# Side-chain recognition between a minibinder and a DUF4158 protein

The target is a DUF4158 domain-containing protein from a Chloroflexota bacterium.

Target sequence: MTSIERTAYPRLKRLPSAQELADVYTATTEDLAFIRATARGPSPMLTLAVLLKVLQRLGHMPRLQGVPFAIVAHVRASLRLPADTALDVTPRTLYRHHEQIRTHRPRARR

Starting binder sequence: GKYSKNDIRAIRFLRRMIRSIKNFMRKTGLSSEELEEYLDEILEFAEKNPSKFMEYKRILLSLMWELQKAAQ

Predicted starting complex, target first:
Amino acid sequence: MTSIERTAYPRLKRLPSAQELADVYTATTEDLAFIRATARGPSPMLTLAVLLKVLQRLGHMPRLQGVPFAIVAHVRASLRLPADTALDVTPRTLYRHHEQIRTHRPRARR
Amino acid sequence: GKYSKNDIRAIRFLRRMIRSIKNFMRKTGLSSEELEEYLDEILEFAEKNPSKFMEYKRILLSLMWELQKAAQ
């Protein structure tokens, strides 16, 4: 018996394949509409998008420091943000983004 | 299909970017087999879809920035 078999949740690969990055970590049209309506400026946009796409993959909110750089780089590129856009890791911004994502999630009765 | 002159230039440009990124990774000790394979996969996708040149260029620029930051 291994501990890996007792963890049923998906995990972030340090370096997903180019195909997985394209398929999983590219913002959809719906994602882009939410991000553009919610975040003001490149850093908040990048941060919100990374949290959203990783949450969709993992099923829980990630720690930004634990997100592999290849995923961050892919999200930055897919949003067409300047290459030097940094994540905004301030606690107040992270708290705000967590609430914004919670209220965005689709309701089953829609 | 036959590549256009613009497709050939785009593929050649991306190949040069990838070579530069690989050289930087090796010089700074950030190289790994997985990361070099990822860069090769991007080139393969670009050769199959040259109309997506700007998308691949943005990915490589974004990745280079992350590598430069890691090398500090």

None of these binders has been made or assayed; all structures and binding effects are computed predictions.

## 1. Glu34 to Tyr

Glu34, in the binder's second helix, grazes target Arg14 and Leu15. Carrying Tyr here, the binder is predicted to be greatly impaired relative to its parent, the starting design. The variant cannot be placed reliably on the target. A bulky ring may fit poorly, or the acid near Arg14 may be missed.

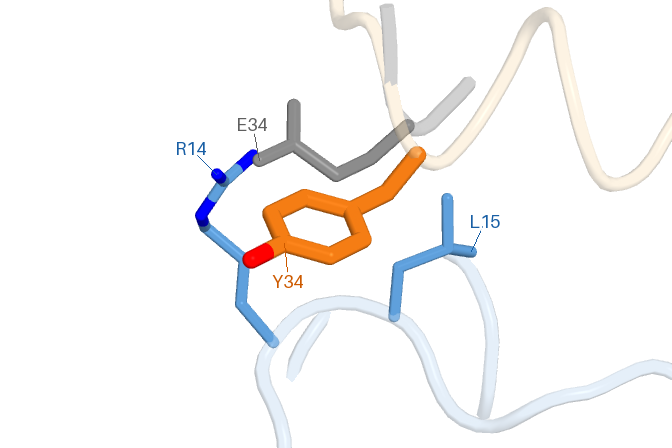
Glu34 to Tyr, overlaid on the parent's pose, with the old side chain gray, the new one orange, and target Arg14 and Leu15 blue. Dashes in these pictures mark polar contacts in a single prediction; only those that persist from model to model count as bonds in the text.

## 2. Glu41 to Gln

Binder Glu41, in helix 2, rests against target Ala18 and hydrogen-bonds to its backbone. The Gln variant roughly keeps its predicted affinity, and the parent stands. Gln41 only brushes Ala18, which suggests that neither the hydrogen bond nor the charge contributes much.

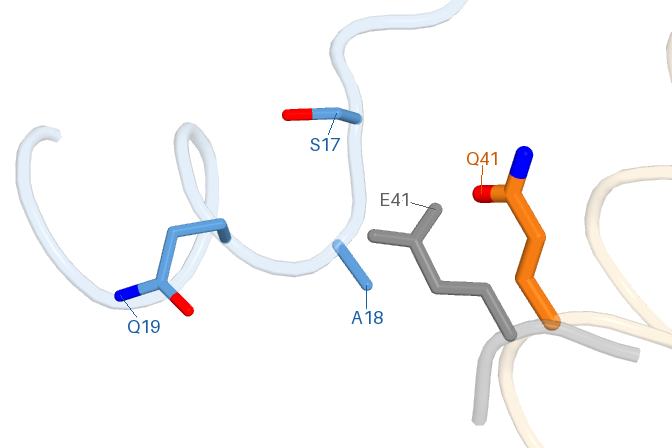
Glu41 to Gln beside target Ser17, Ala18 and Gln19.

## 3. Phe45 to Gln

One turn further along, binder Phe45 lies against target Ala18 and Gln19. When Gln is introduced, predicted binding improves, and this variant becomes the parent. Gln45 touches both residues only lightly, so the contacts do not explain the gain. A polar amide may suit this spot better than a large hydrophobic ring.

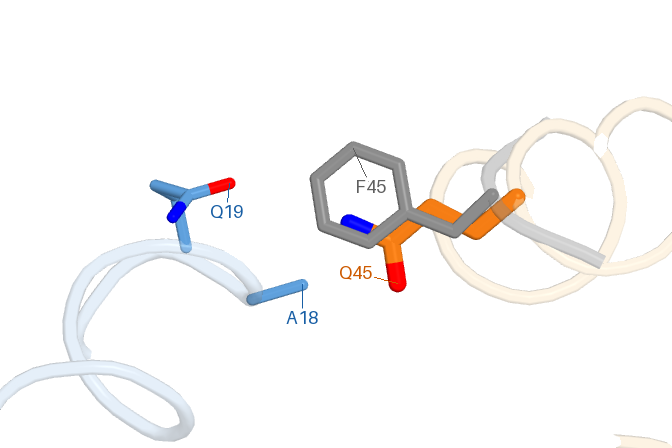
Phe45 to Gln beside target Ala18 and Gln19.

## 4. Leu63 to Pro

Leu63, in the binder's third helix, sits against target Phe69 and Ala73. As far as modelled binding goes, Pro is severely detrimental, and Leu stays. No dependable bound arrangement emerges. Proline lacks the backbone NH used in helical hydrogen bonding, so it probably distorts the helix while also removing a hydrophobic contact.

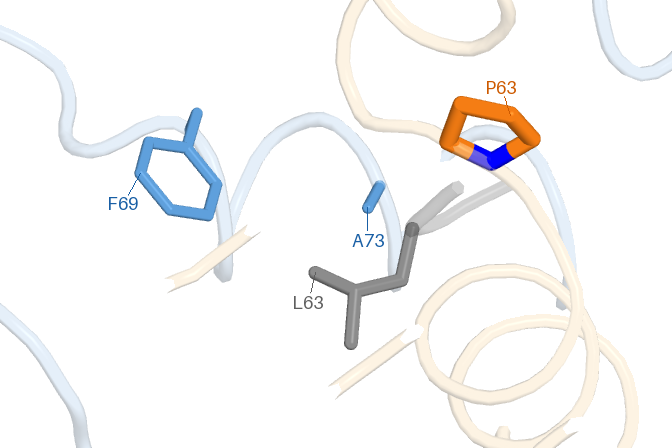
Leu63 to Pro, overlaid on the parent's pose, with target Phe69 and Ala73.

## 5. Ala70 to Met

Binder Ala70, near the end of helix 3, has no lasting contact with the target and is changed to Met. What follows is a predicted enhancement of binding, and the mutation joins Gln45 in the parent. Met70 reaches target Phe69. Its long, flexible side chain likely covers aromatic surface that a methyl group cannot reach.

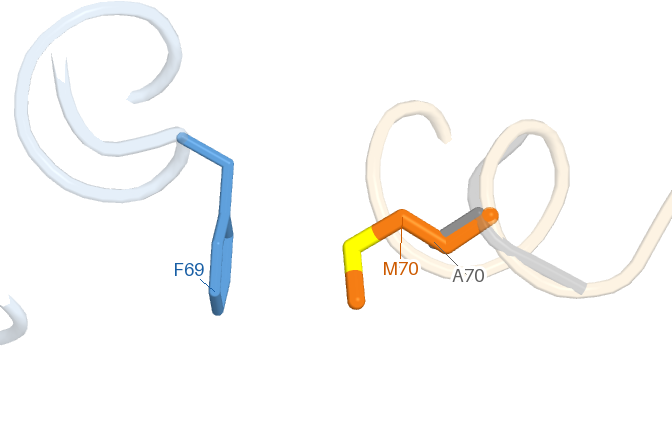
Binder Ala70 to Met beside target Phe69.

## 6. Glu41 to Thr

Binder Glu41 still contacts target Ala18 and hydrogen-bonds to its backbone. Carrying Thr instead, the binder is essentially unchanged in computed binding, and Glu is retained. Thr41 lies against Ala18 without the hydrogen bond. As with Gln, that bond appears dispensable, perhaps because water can replace it.

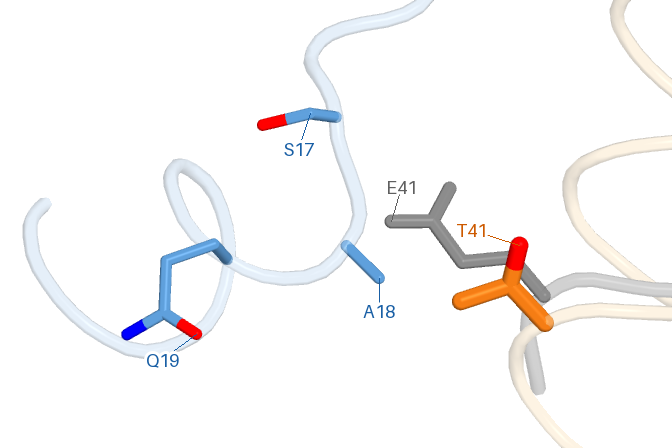
Glu41 to Thr beside target Ser17, Ala18 and Gln19.

## 7. Leu61 to Lys

Binder Leu61, in helix 3, makes glancing contact with target Ala83. The Lys variant is expected to keep about the same affinity and is not carried forward. Lys61 meets Ala83 just as lightly. The position probably lies at the rim of the interface, where a charge can remain hydrated.

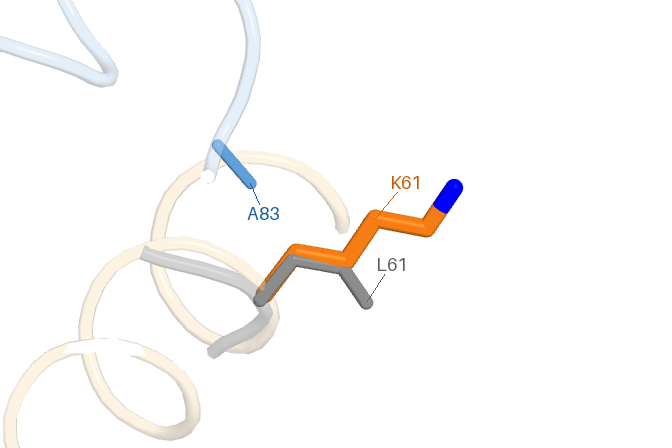
Leu61 to Lys beside target Ala83.

## 8. Leu63 to Ala

Binder Leu63 spans target Phe69 and Ala73. When Ala takes its place, predicted binding weakens, and the parent is kept. Ala63 scarcely reaches either partner, while binder Tyr38 trades its contacts with target Ala18 and Leu21 for target Ala70. Since alanine favors helices, the loss points to a need for nonpolar volume here.

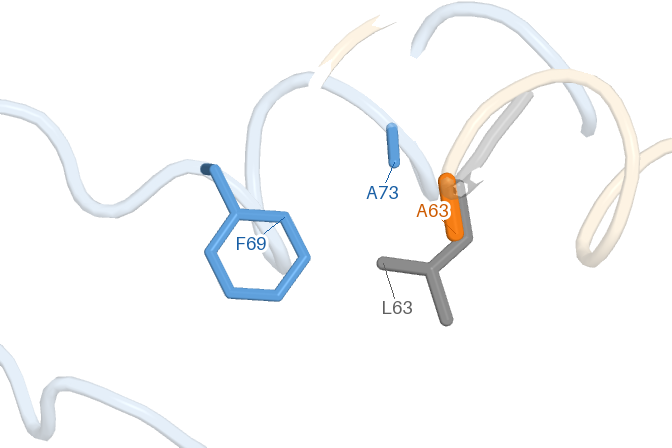
Leu63 to Ala beside target Phe69 and Ala73.

## 9. Leu35 to Phe

Binder Leu35, in helix 2, meets target Leu15. For computed binding, the mutation to Phe is detrimental, and it is dropped. Phe35 still meets Leu15. Elsewhere, binder Glu66 gains contact with target Val72 and Ala73, and binder Glu41 loses its packing against target Ala18. The larger, rigid ring may shift how the binder sits.

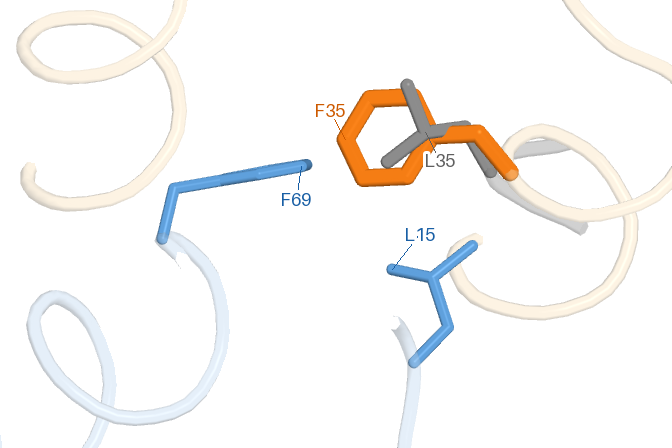
Leu35 to Phe beside target Leu15 and Phe69.

## 10. Leu67 to Val

Binder Leu67, which presses on target Phe69 from helix 3, is changed to Val. The predicted result is impaired binding, so Leu remains. Val67 only skims the ring. Although still hydrophobic, valine is one carbon smaller and probably lacks the necessary reach.

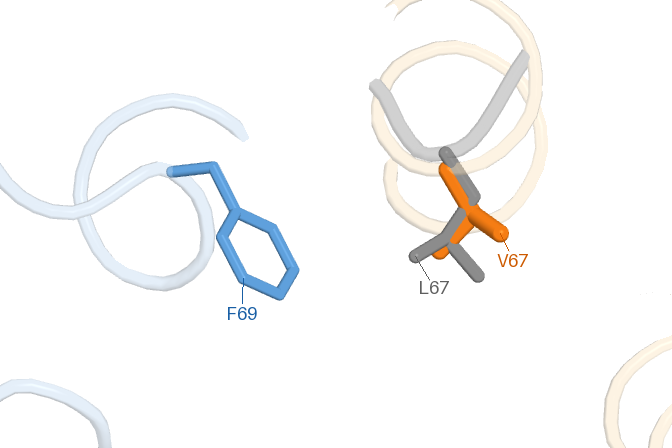
Leu67 to Val beside target Phe69.

## 11. Tyr38 to Ala

Binder Tyr38, in helix 2, nestles among target Leu15, Ala18 and Leu21. Carrying Ala here, the binder is predicted to bind far less well than the parent, which is retained. Its position on the target becomes uncertain. The ring likely anchors helix 2 on this nonpolar patch, which a methyl group cannot cover.

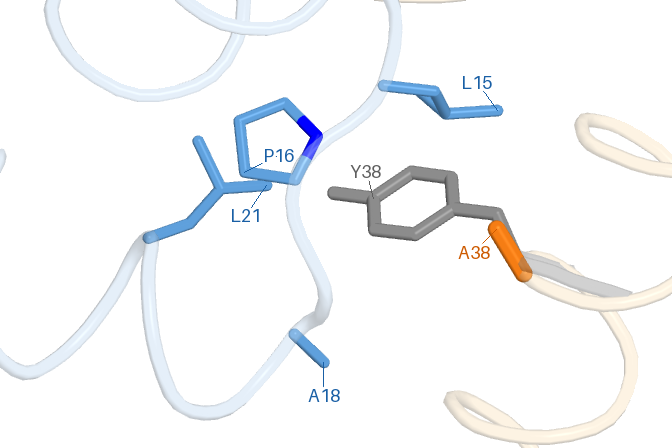
Tyr38 to Ala, overlaid on the parent's pose, with target Leu15, Pro16, Ala18 and Leu21.

## 12. Glu66 to Leu

Binder Glu66, in helix 3, lies along target Phe69 and forms a salt bridge with target Arg76. The Leu variant loses much of its predicted affinity and is set aside. Modelling gives no trustworthy complex. Leucine could plausibly touch the ring, but it cannot pair with arginine, so the lost salt bridge is the likely cause.

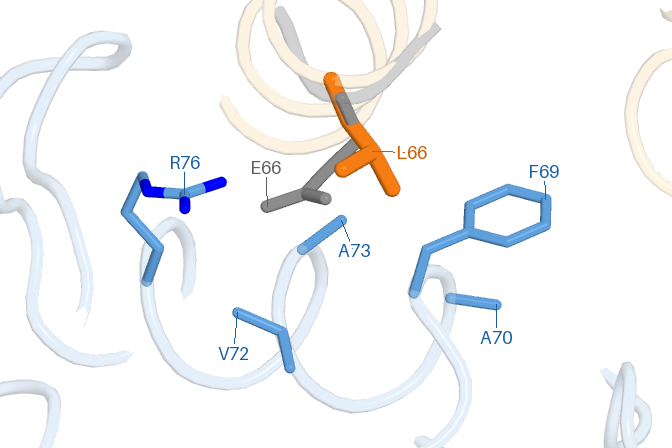
Glu66 to Leu, overlaid on the parent's pose, with target Phe69, Ala70, Val72, Ala73 and Arg76.

## 13. Glu34 to Asp

In the current parent, binder Glu34 just brushes target Leu15. When Asp is introduced, modelled binding is left essentially unchanged, and Glu stays. Asp34 forms a salt bridge with target Arg14 and settles against Leu15, yet these contacts bring no net gain. An ion pair near solvent may do little more than repay the cost of displacing water.

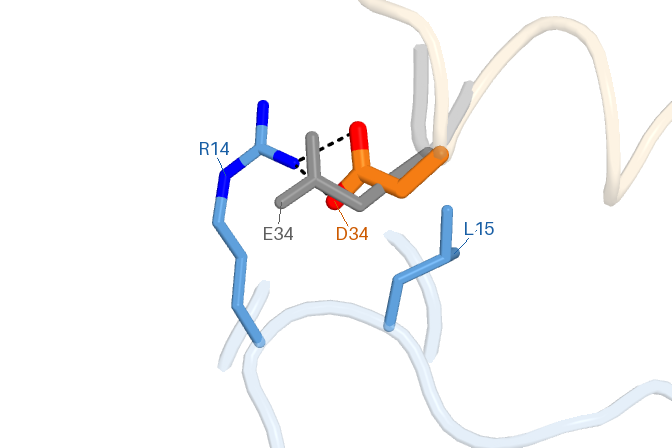
Glu34 to Asp beside target Arg14 and Leu15.

## 14. Ser62 to Arg

Binder Ser62, in helix 3, sits against target Ala73 and hydrogen-bonds to both its backbone and target Arg76. For predicted binding, Arg is strongly detrimental, and the parent is unchanged. The variant finds no convincing placement. A long cation probably cannot fit where serine does, and Arg76 would tend to repel it.

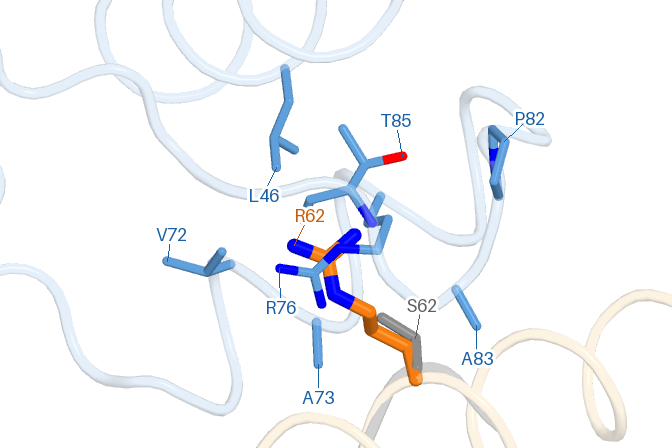
Ser62 to Arg, overlaid on the parent's pose, among target residues including Val72, Ala73, Arg76 and Ala83.

## 15. Trp65 to Thr

Binder Trp65, in helix 3, covers target Arg76 and the target's loop residues Ala83 and Asp84. It is changed to Thr. A large impairment of computed binding follows, and Trp is kept. The bound geometry is no longer well defined. The broad indole presumably bridges the target's helix and loop in a way that small threonine cannot.

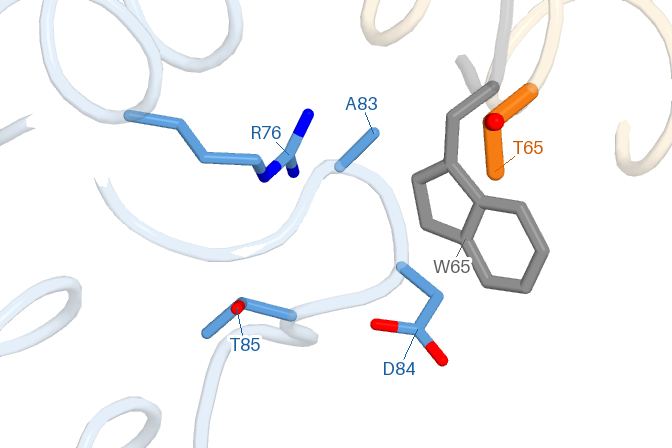
Trp65 to Thr beside target Arg76, Ala83, Asp84 and Thr85.

## 16. Leu63 to Val

Binder Leu63 contacts both Phe69 and Ala73 of the target. Carrying Val, the binder is impaired in predicted binding, and the parent stands. Val63 loses Phe69 and hardly meets Ala73. Together with the Ala and Pro variants, this suggests that the site needs leucine's length as well as its nonpolar character.

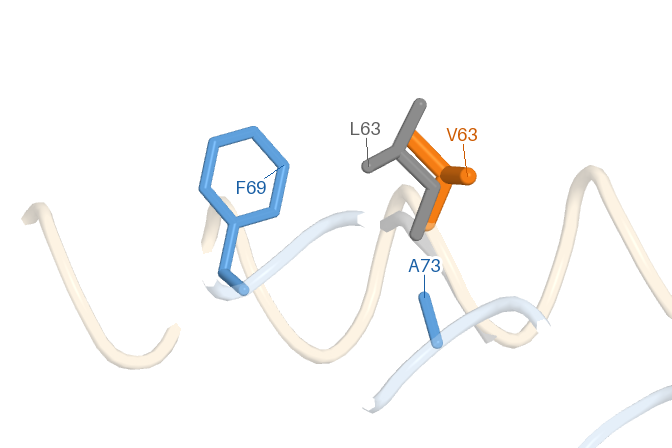
Leu63 to Val beside target Phe69 and Ala73.

## 17. Leu35 to Pro

Binder Leu35 rests on target Leu15. The Pro variant suffers a large loss of predicted affinity and is discarded. Pro35 keeps the Leu15 contact, and binder Glu66 again picks up target Val72 and Ala73. These contacts do not account for so large a loss; strain in helix 2 is a plausible cause.

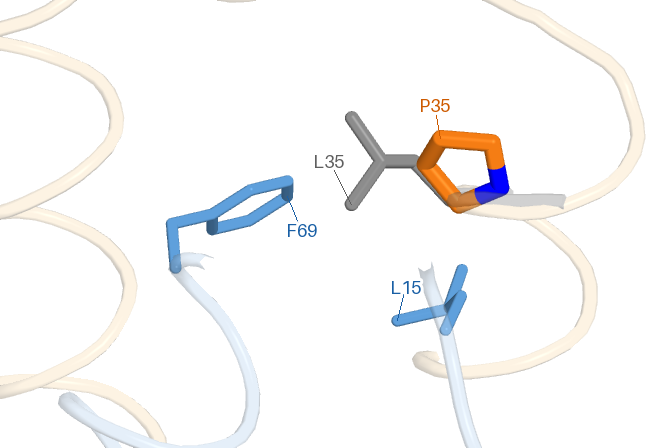
Leu35 to Pro beside target Leu15 and Phe69.

## 18. Glu55 to Leu

Binder Glu55, in helix 3, makes no persistent contact with the target. When Leu is introduced, predicted binding improves, and the mutation is kept. Leu55 lies against target Ala77, whose backbone now accepts a hydrogen bond from binder Arg58. Binder Gln45 closes on target Ala18, while binder Tyr38 exchanges that residue for target Ala70. Leucine probably extends the nonpolar interface, although these adjustments may also help.

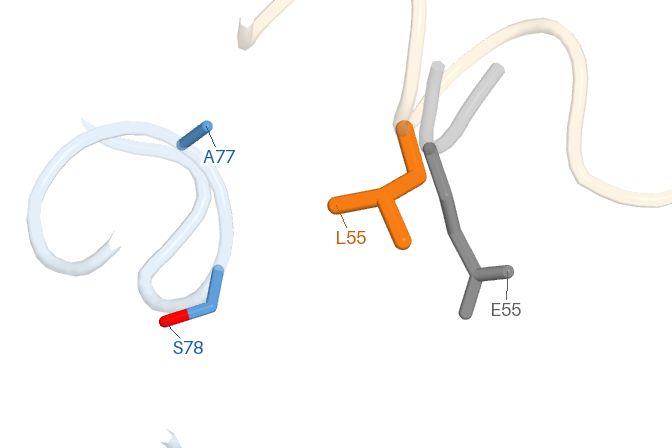
Glu55 to Leu beside target Ala77 and Ser78.

## What the target asks of a binder

The best design combines Phe45 to Gln, Glu55 to Leu and Ala70 to Met. It is predicted to bind far better than the starting design, with a confidently modelled interface.

Final binder sequence: GKYSKNDIRAIRFLRRMIRSIKNFMRKTGLSSEELEEYLDEILEQAEKNPSKFMLYKRILLSLMWELQKMAQ

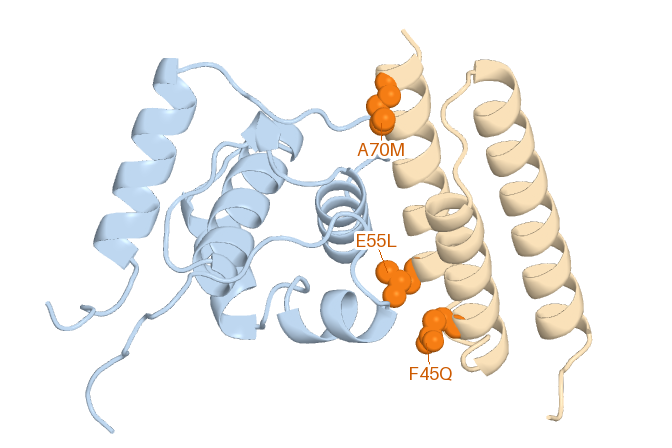
The final complex, with the target pale blue, the binder pale orange, and binder Gln45, Leu55 and Met70 as orange spheres.

The predictions favor a helix 3 that surrounds target Phe69 with long nonpolar side chains, here Leu63, Leu67 and Met70, and reaches target Ala77 with Leu55. Around target Arg76, they favor a small residue at binder position 62, a broad aromatic at 65 and an acid at 66. Binder Arg58 and Ile59 also contact target Ala77, but no variant probes them.

On helix 2, the predictions favor Leu35 and the ring of Tyr38 against the patch around target Leu15. Binder position 34 accepts either acid near target Arg14, and position 45 does better with Gln than with Phe. Binder positions 41 and 61 tolerate the substitutions tried.

The binder changes that the predictions advise against are proline at helical positions 35 and 63, shorter side chains at 38, 63, 65 and 67, aromatic bulk at 34 and 35, a large cation at 62, and a nonpolar replacement for the acid at 66.